Engineer: Which surface of the target does the binder cover?

Analyst: A patch of loops with adjoining helix and strand, mostly toward the C-terminal end of a fasciclin domain-containing protein from Paracoccaceae. All structures and outcomes here come from computation, not measurement.

Engineer: The target is: MNRRTFARLAVLAAAAATVAACAREPEQQSISDVITSNASFGTLATALQRADLIGTLDGDGSYTVFAPRNSAFAALPDGVLDNLLLPENRPALAAVLGAHVVRGEIFAAELVNQTTEITTLDGTSFTVDGFDGVKITGAAGGAVTVVQPDVMARNGVIHVIDGILLP

The starting binder, a nanobody numbered sequentially along its chain, is: EVQLVESGGGQVETGGSLRLSCQASGSTFSTYSMAWFRQRPGKEREFVATINPGGDSTTYGSSVKGRFTISRDNAKSTVYLQMNSLKPEDTAVYYCYASSTTNVSWGQGTQVTVSS

Co-folded model of the target and the binder:
Amino acid sequence: MNRRTFARLAVLAAAAATVAACAREPEQQSISDVITSNASFGTLATALQRADLIGTLDGDGSYTVFAPRNSAFAALPDGVLDNLLLPENRPALAAVLGAHVVRGEIFAAELVNQTTEITTLDGTSFTVDGFDGVKITGAAGGAVTVVQPDVMARNGVIHVIDGILLP
Amino acid sequence: EVQLVESGGGQVETGGSLRLSCQASGSTFSTYSMAWFRQRPGKEREFVATINPGGDSTTYGSSVKGRFTISRDNAKSTVYLQMNSLKPEDTAVYYCYASSTTNVSWGQGTQVTVSS
């Protein structure tokens, strides 16, 4: 082995390492990016767009979002979702969506094996019961279950829920 | 339920590297989201990194992004934290964390000390 052969191998290794280092800093998804890019949240994404709240969840704050999956919306009584999506009901839609957002990052570890009171952005308070999975109680329509906790985003955490938090 | 044991902590100089491992035992490791948290002296426990069950989605705390890499090997029931370009501010107890639809588990923690 000579210096020329060794130098070529060293250059190739350095170039590969440089490319790998650049690729290690991809843009992390915001809460709004996670919601808008996942088909399981298609209805929630539409609702956020109609209420003009996508930018809020793309911002610099730290948030916890209890995100209903599509089946949670499908379980609403007939006409409720369609009525909320009417342009004249945009303030009511924003209030309902704000009931799903809490300031700060709340991980599932902070909720399990205890009862926690949460106040949402719209001022609604509800109880999180962590003694058999994580359930949100006090919402109209009954208890709501977290079905996938701790989905992390760059500006907070998403907990996927199986119902709608109606104030 | 899953039990978590961290290893790989120790003392290293500023600018150095360390790799933490977290061995899981018990049921169905592949269904858990895995994460690393740390508690610096006199501070609250803070988020470091997370990886989804499939291993294809990761998120990092802003203070470690670009320096730390989380990975997992579902065949070995192990999650890793590769820590590069270490700073004195990275001195902490590092905790492994597992989260599923019904369970949360913490490891016992491993000490990392970064000297000047």

Each mutant changes the template, our best binder so far. Tell me if threonine 59 to valine compromises binding.

Analyst: It doesn't; predicted binding strengthens, and this becomes the template. The starting binder has no reliable pose, whereas Val59 in CDR2 rests on target Met152 and Ala153. Swapping a hydroxyl for a methyl probably suits those nonpolar strand residues.

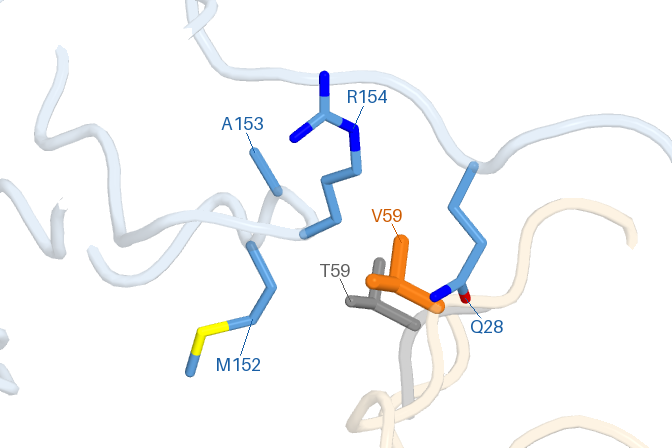
Threonine 59 to valine, with the old side chain gray, the new one orange, and target residues including Met152 and Ala153 blue. The close-ups each come from a single predicted structure, whose polar contacts are dashed; the discussion ignores those that don't recur across predictions.

Engineer: What consequence does valine 59 to asparagine have?

Analyst: Predicted binding becomes much weaker. The model can no longer place the binder confidently, perhaps because a polar amide serves target Met152 and Ala153 poorly.

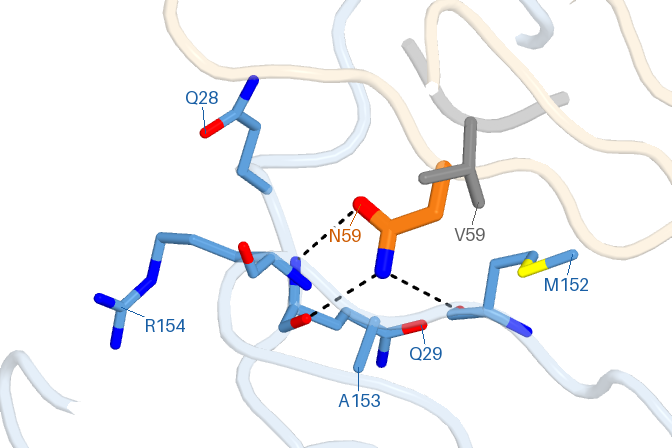
Valine 59 to asparagine, with target Met152 and Ala153.

Engineer: I'm tempted to drop serine 99 to lysine from the panel. Would I miss a better binder?

Analyst: No, drop it; predicted binding declines sharply. Ser99 in CDR3 hydrogen-bonds to target Asp150. Lysine could in principle pair with that acid, but no convincing pose emerges, so it may be too long.

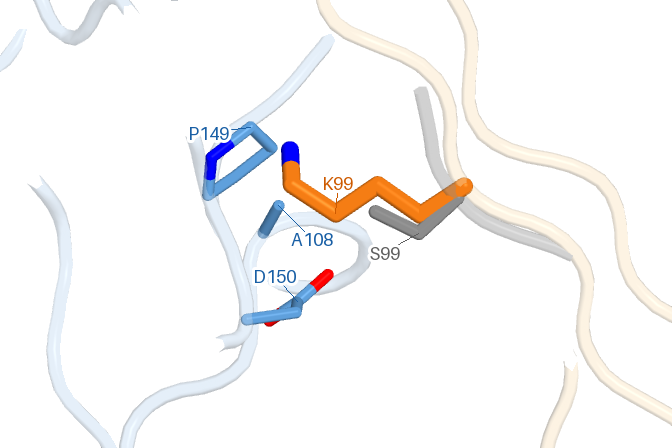
Serine 99 to lysine, overlaid on the template's pose near target Asp150.

Engineer: How would serine 99 to tyrosine with serine 100 to glycine change engagement?

Analyst: It greatly weakens modelled engagement, leaving the pose uncertain. Binder Ser100 only grazes target Pro149, so I suspect the ring replacing Ser99 beside target Asp150, though glycine could also loosen the loop.

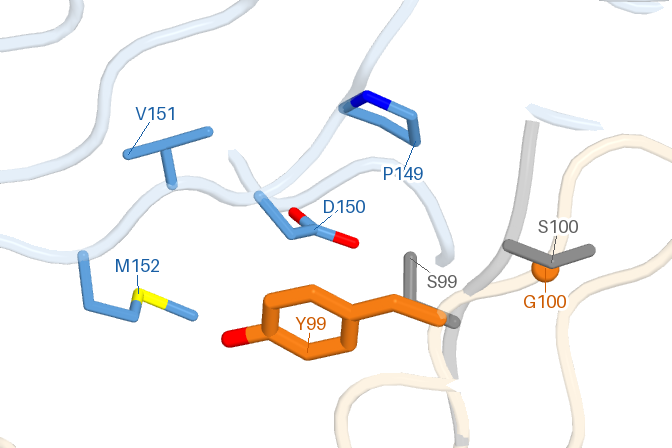
Serine 99 to tyrosine and serine 100 to glycine, overlaid on the template's pose near target Pro149 and Asp150.

Engineer: Does alanine 35 to isoleucine with threonine 50 to asparagine compromise binding?

Analyst: No, predicted binding improves, and both carry forward. Ala35 in CDR1 makes no consistent contact, while Ile35 reaches target Phe107 and Met152, plausibly filling a hydrophobic gap. Position 50 in CDR2 touches target Met152 before and after. This mutant alone can't divide the credit.

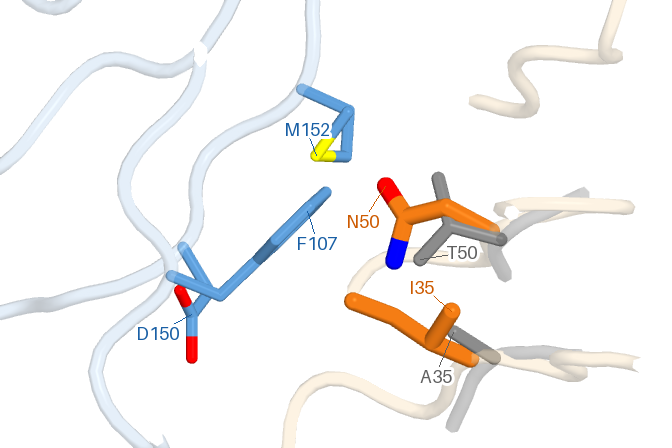
Alanine 35 to isoleucine and threonine 50 to asparagine, with target Phe107 and Met152.

Engineer: What follows from serine 99 to phenylalanine with valine 104 to isoleucine?

Analyst: Predicted binding becomes far weaker, with no dependable pose. Phenylalanine cannot keep serine's hydrogen bond to target Asp150. Val104 in CDR3 already fits against target Ala108, Ala109 and Val112, so isoleucine might crowd them. Either could be responsible.

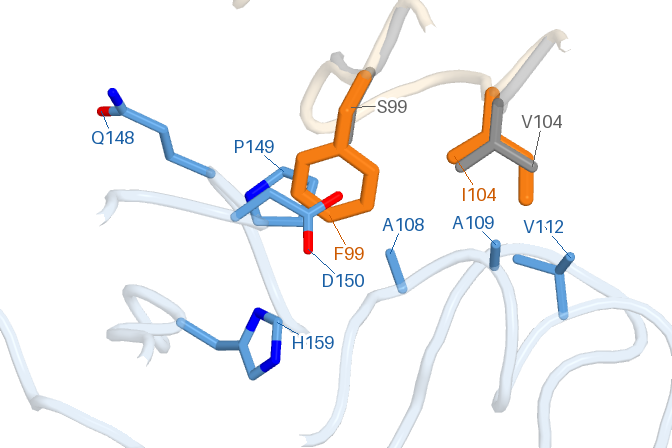
Serine 99 to phenylalanine and valine 104 to isoleucine, overlaid on the template's pose near target Ala108, Ala109, Val112 and Asp150.

Engineer: Would dropping valine 59 to alanine mean missing a better binder?

Analyst: No; expected binding falls steeply and the pose becomes unreliable. Alanine is nonpolar but probably too short to cover target Met152 and Ala153.

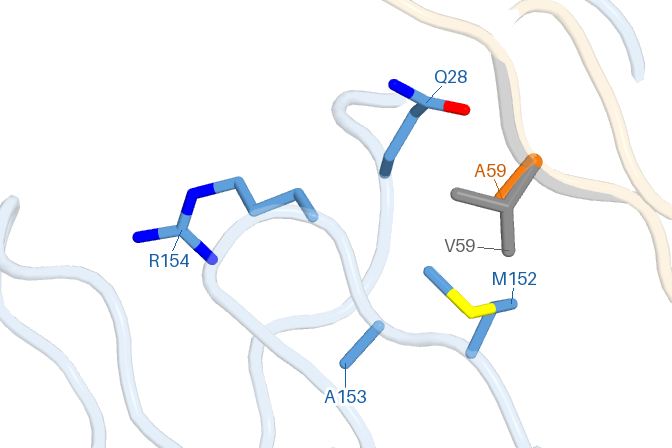
Valine 59 to alanine, overlaid on the template's pose near target Met152 and Ala153.

Engineer: How would valine 59 to tyrosine change engagement?

Analyst: It weakens predicted engagement. Tyrosine keeps target Met152 and Ala153 and adds Gln28, so the contacts don't explain the decline.

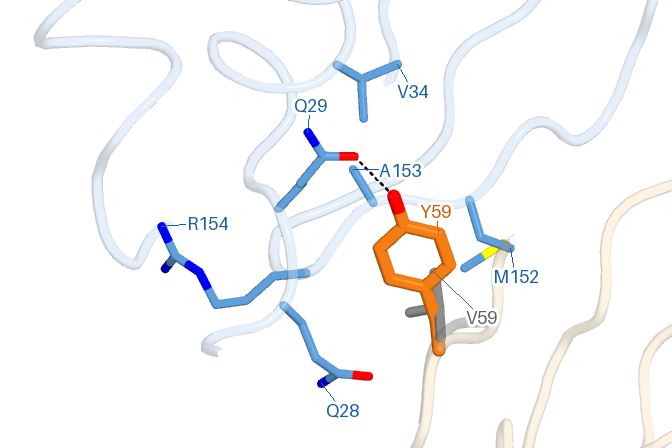
Valine 59 to tyrosine, with target Gln28, Met152 and Ala153.

Engineer: Tell me if serine 33 to glycine with threonine 101 to serine compromises binding.

Analyst: It doesn't; computed binding strengthens, and both join the template. In CDR1, Gly33 gives up serine's faint touch on target Asp150. In CDR3, Thr101 skims target Val146, Val147 and Pro149, while Ser101 settles against Val147. Binder Ser99 loses its packing on Asp150 but keeps the hydrogen bond. Smaller residues may help the loops seat, though neither mutation is isolated.

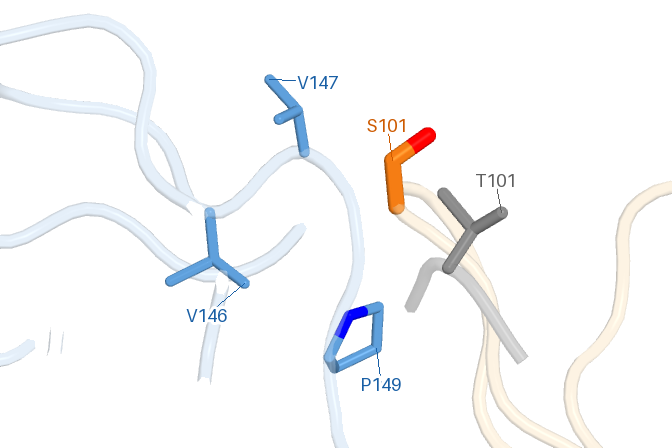
Threonine 101 to serine, with target Val146, Val147 and Pro149.

Engineer: What consequence do asparagine 50 to threonine and valine 59 to threonine have together?

Analyst: Predicted binding becomes much weaker, without a trustworthy pose. Both reversions alter residues lying on target Met152, suggesting that its surroundings matter.

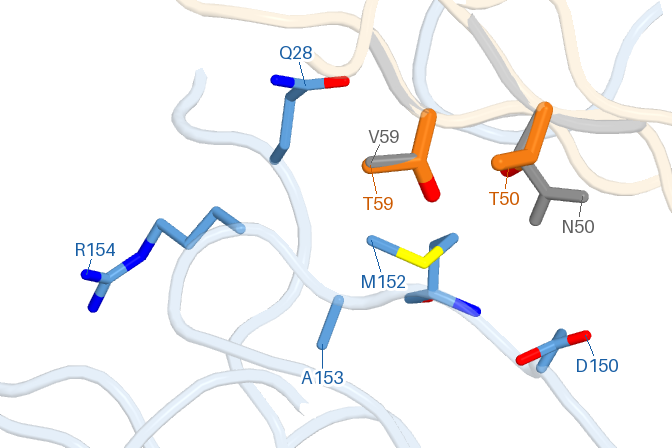
Asparagine 50 to threonine and valine 59 to threonine, overlaid on the template's pose near target Met152 and Ala153.

Engineer: I'm tempted to drop isoleucine 35 to alanine with valine 59 to threonine. Would I miss anything?

Analyst: No, modelled binding declines heavily. The pose shifts, and Ala35 loses isoleucine's hold on target Phe107 and Met152. Thr59 still touches target Met152 and Ala153, even hydrogen-bonding to the Met152 backbone, but that apparently doesn't compensate.

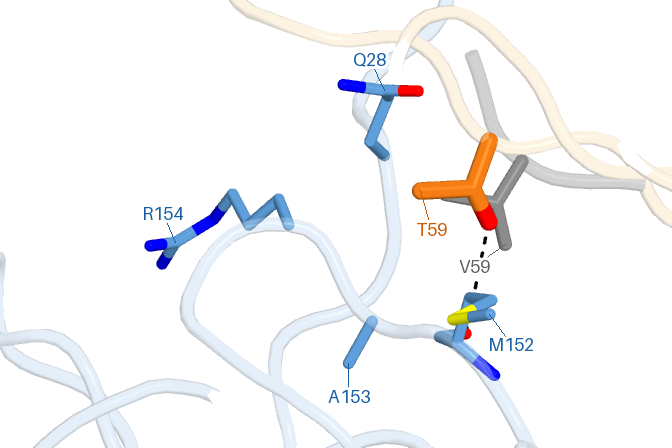
Valine 59 to threonine, with target Met152 and Ala153.

Engineer: How would asparagine 50 to threonine alone change engagement?

Analyst: It markedly weakens predicted engagement. Threonine still meets target Met152, but the binder shifts and its Ile35 leaves target Phe107. So Asn50 matters in this template, perhaps by letting Ile35 seat properly.

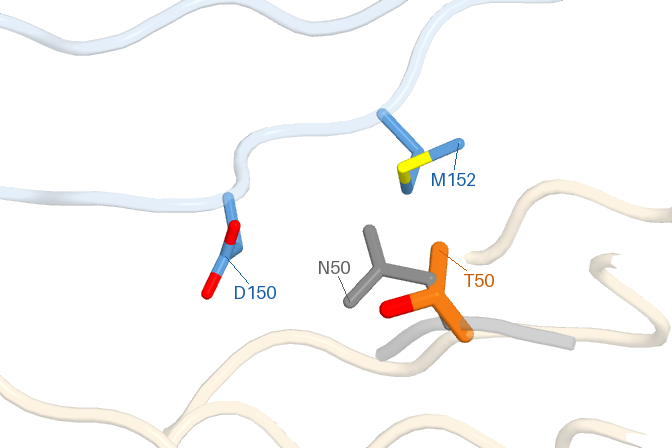
Asparagine 50 to threonine, with target Asp150 and Met152.

Engineer: Does valine 59 to tyrosine compromise binding in the present template?

Analyst: No, predicted binding is about the same, and valine stays. Tyrosine retains target Met152 and Ala153 and adds Gln28 and Arg154. Its earlier penalty came before binder Gly33 and Ser101, so tolerance seems to depend on context.

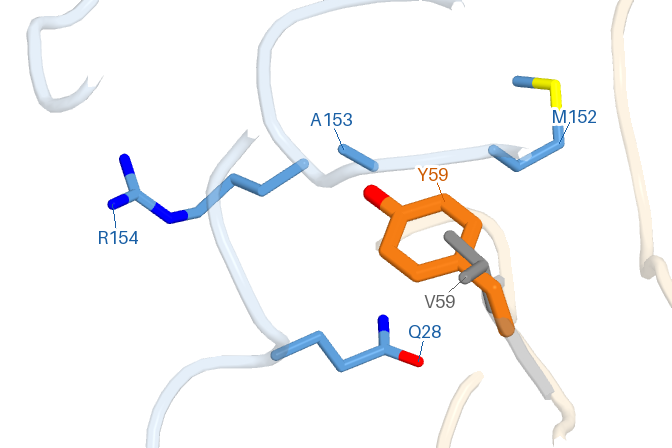
Valine 59 to tyrosine, with target Gln28, Met152, Ala153 and Arg154.

Engineer: What comes of tyrosine 97 to valine with serine 99 to tryptophan?

Analyst: Expected binding becomes far weaker, and no pose is convincing. Tyr97 in CDR3 packs against target Ala109 and Asp150, hydrogen-bonding to the former's backbone and to the latter. Ser99 also bonds to Asp150. Removing both hydroxyls probably strands that acid, and tryptophan adds bulk.

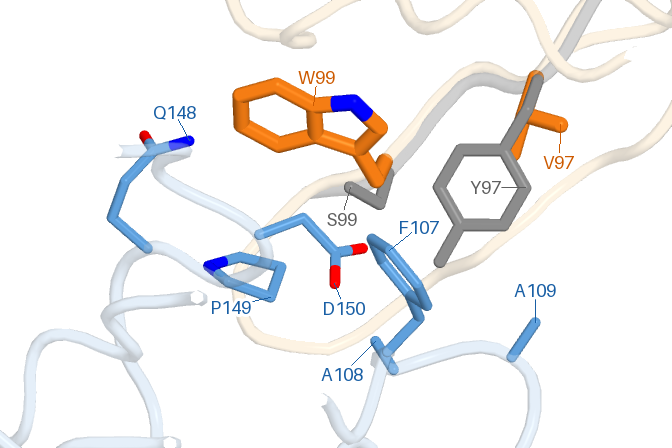
Tyrosine 97 to valine and serine 99 to tryptophan, overlaid on the template's pose near target Ala109 and Asp150.

Engineer: If I drop valine 59 to leucine with serine 100 to arginine, do I miss a better binder?

Analyst: No, predicted binding declines sharply. Leucine adds target Gln28 and Arg154 to valine's contacts, while arginine, like serine, only brushes target Pro149. Binder Ser99 gains packing on target Asp150, and Thr102 on Gly133. However, binder Ile35, Ser101 and Val104 lose target Phe107, Val147 and Ala108, respectively, which probably outweighs the gains.

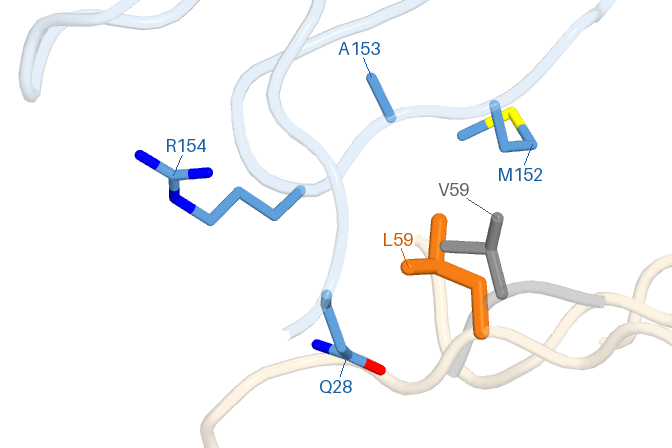
Valine 59 to leucine, with target Gln28, Met152, Ala153 and Arg154.

Engineer: How would aspartate 56 to alanine with serine 100 to valine change engagement?

Analyst: It strongly weakens computed engagement. Position 56 in CDR2 has no stable contact either way, and Val100 loses serine's light touch on target Pro149. Binder Phe47 gains target Phe107 and Thr102 gains Gly133, but Ser101 leaves target Val147. CDR3 may be rearranging, though neither mutation can be blamed alone.

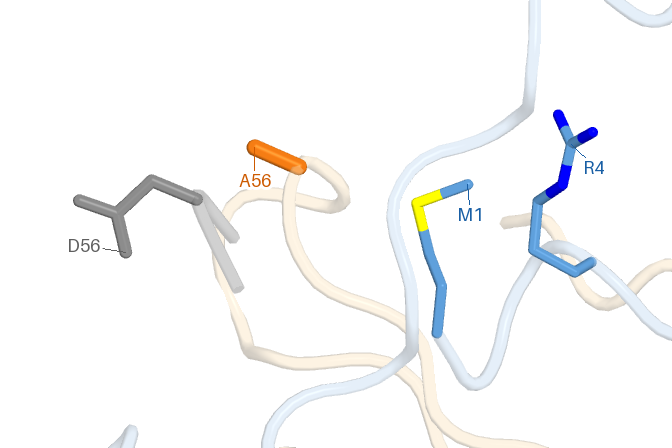
Aspartate 56 to alanine, with target Met1 and Arg4.

Engineer: Tell me if aspartate 56 to glutamine compromises binding.

Analyst: No, predicted binding is essentially intact, and the template stands. Neither side chain holds the target steadily, so the charge seems dispensable. Binder Tyr97 gains a hydrogen bond to the backbone of target Ala108, without evident benefit.

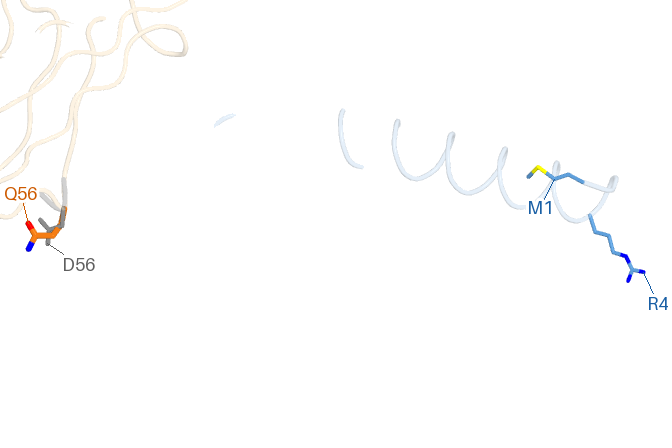
Aspartate 56 to glutamine, with target Met1 and Arg4.

Engineer: What consequence does asparagine 50 to phenylalanine have?

Analyst: Predicted binding becomes much weaker, with no credible pose. A ring might seem a good partner for target Met152, but smaller threonine also fares badly, so this spot probably needs asparagine's particular shape and polarity.

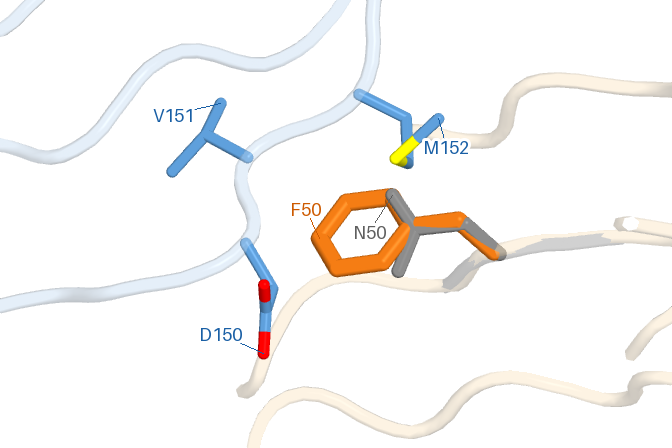
Asparagine 50 to phenylalanine, overlaid on the template's pose near target Asp150 and Met152.

Engineer: Which design is best overall?

Analyst: The template carrying Gly33, Ile35, Asn50, Val59 and Ser101. It has a confident modelled interface and far better predicted binding than the start: EVQLVESGGGQVETGGSLRLSCQASGSTFSTYGMIWFRQRPGKEREFVANINPGGDSTVYGSSVKGRFTISRDNAKSTVYLQMNSLKPEDTAVYYCYASSSTNVSWGQGTQVTVSS

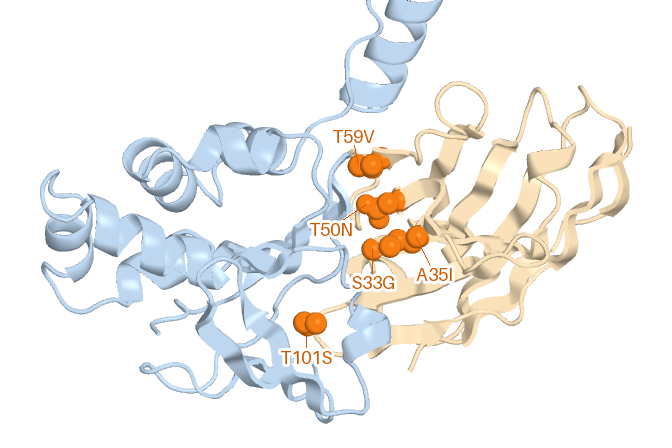
The final complex, with the target pale blue, the binder pale orange and side chains that differ from the start as orange spheres.

Engineer: So what does this target want?

Analyst: The predictions favor close packing around target Phe107, Met152 and Ala153, from hydrophobic Ile35 and Val59, polar Asn50, and framework Phe37 and Phe47. They favor hydroxyls from binder Tyr97 and Ser99 for target Asp150, and small Ser101 against target Val147, alongside Gly33 in the binder. Binder Val104 and Trp106 cover the target helix around Ala109, while Tyr60 and Lys65 meet target Gln28.

They argue against large residues at binder position 99, threonine or phenylalanine at 50, small or compact polar residues at 59, and extra peripheral contacts that cost Ile35 its hold on target Phe107.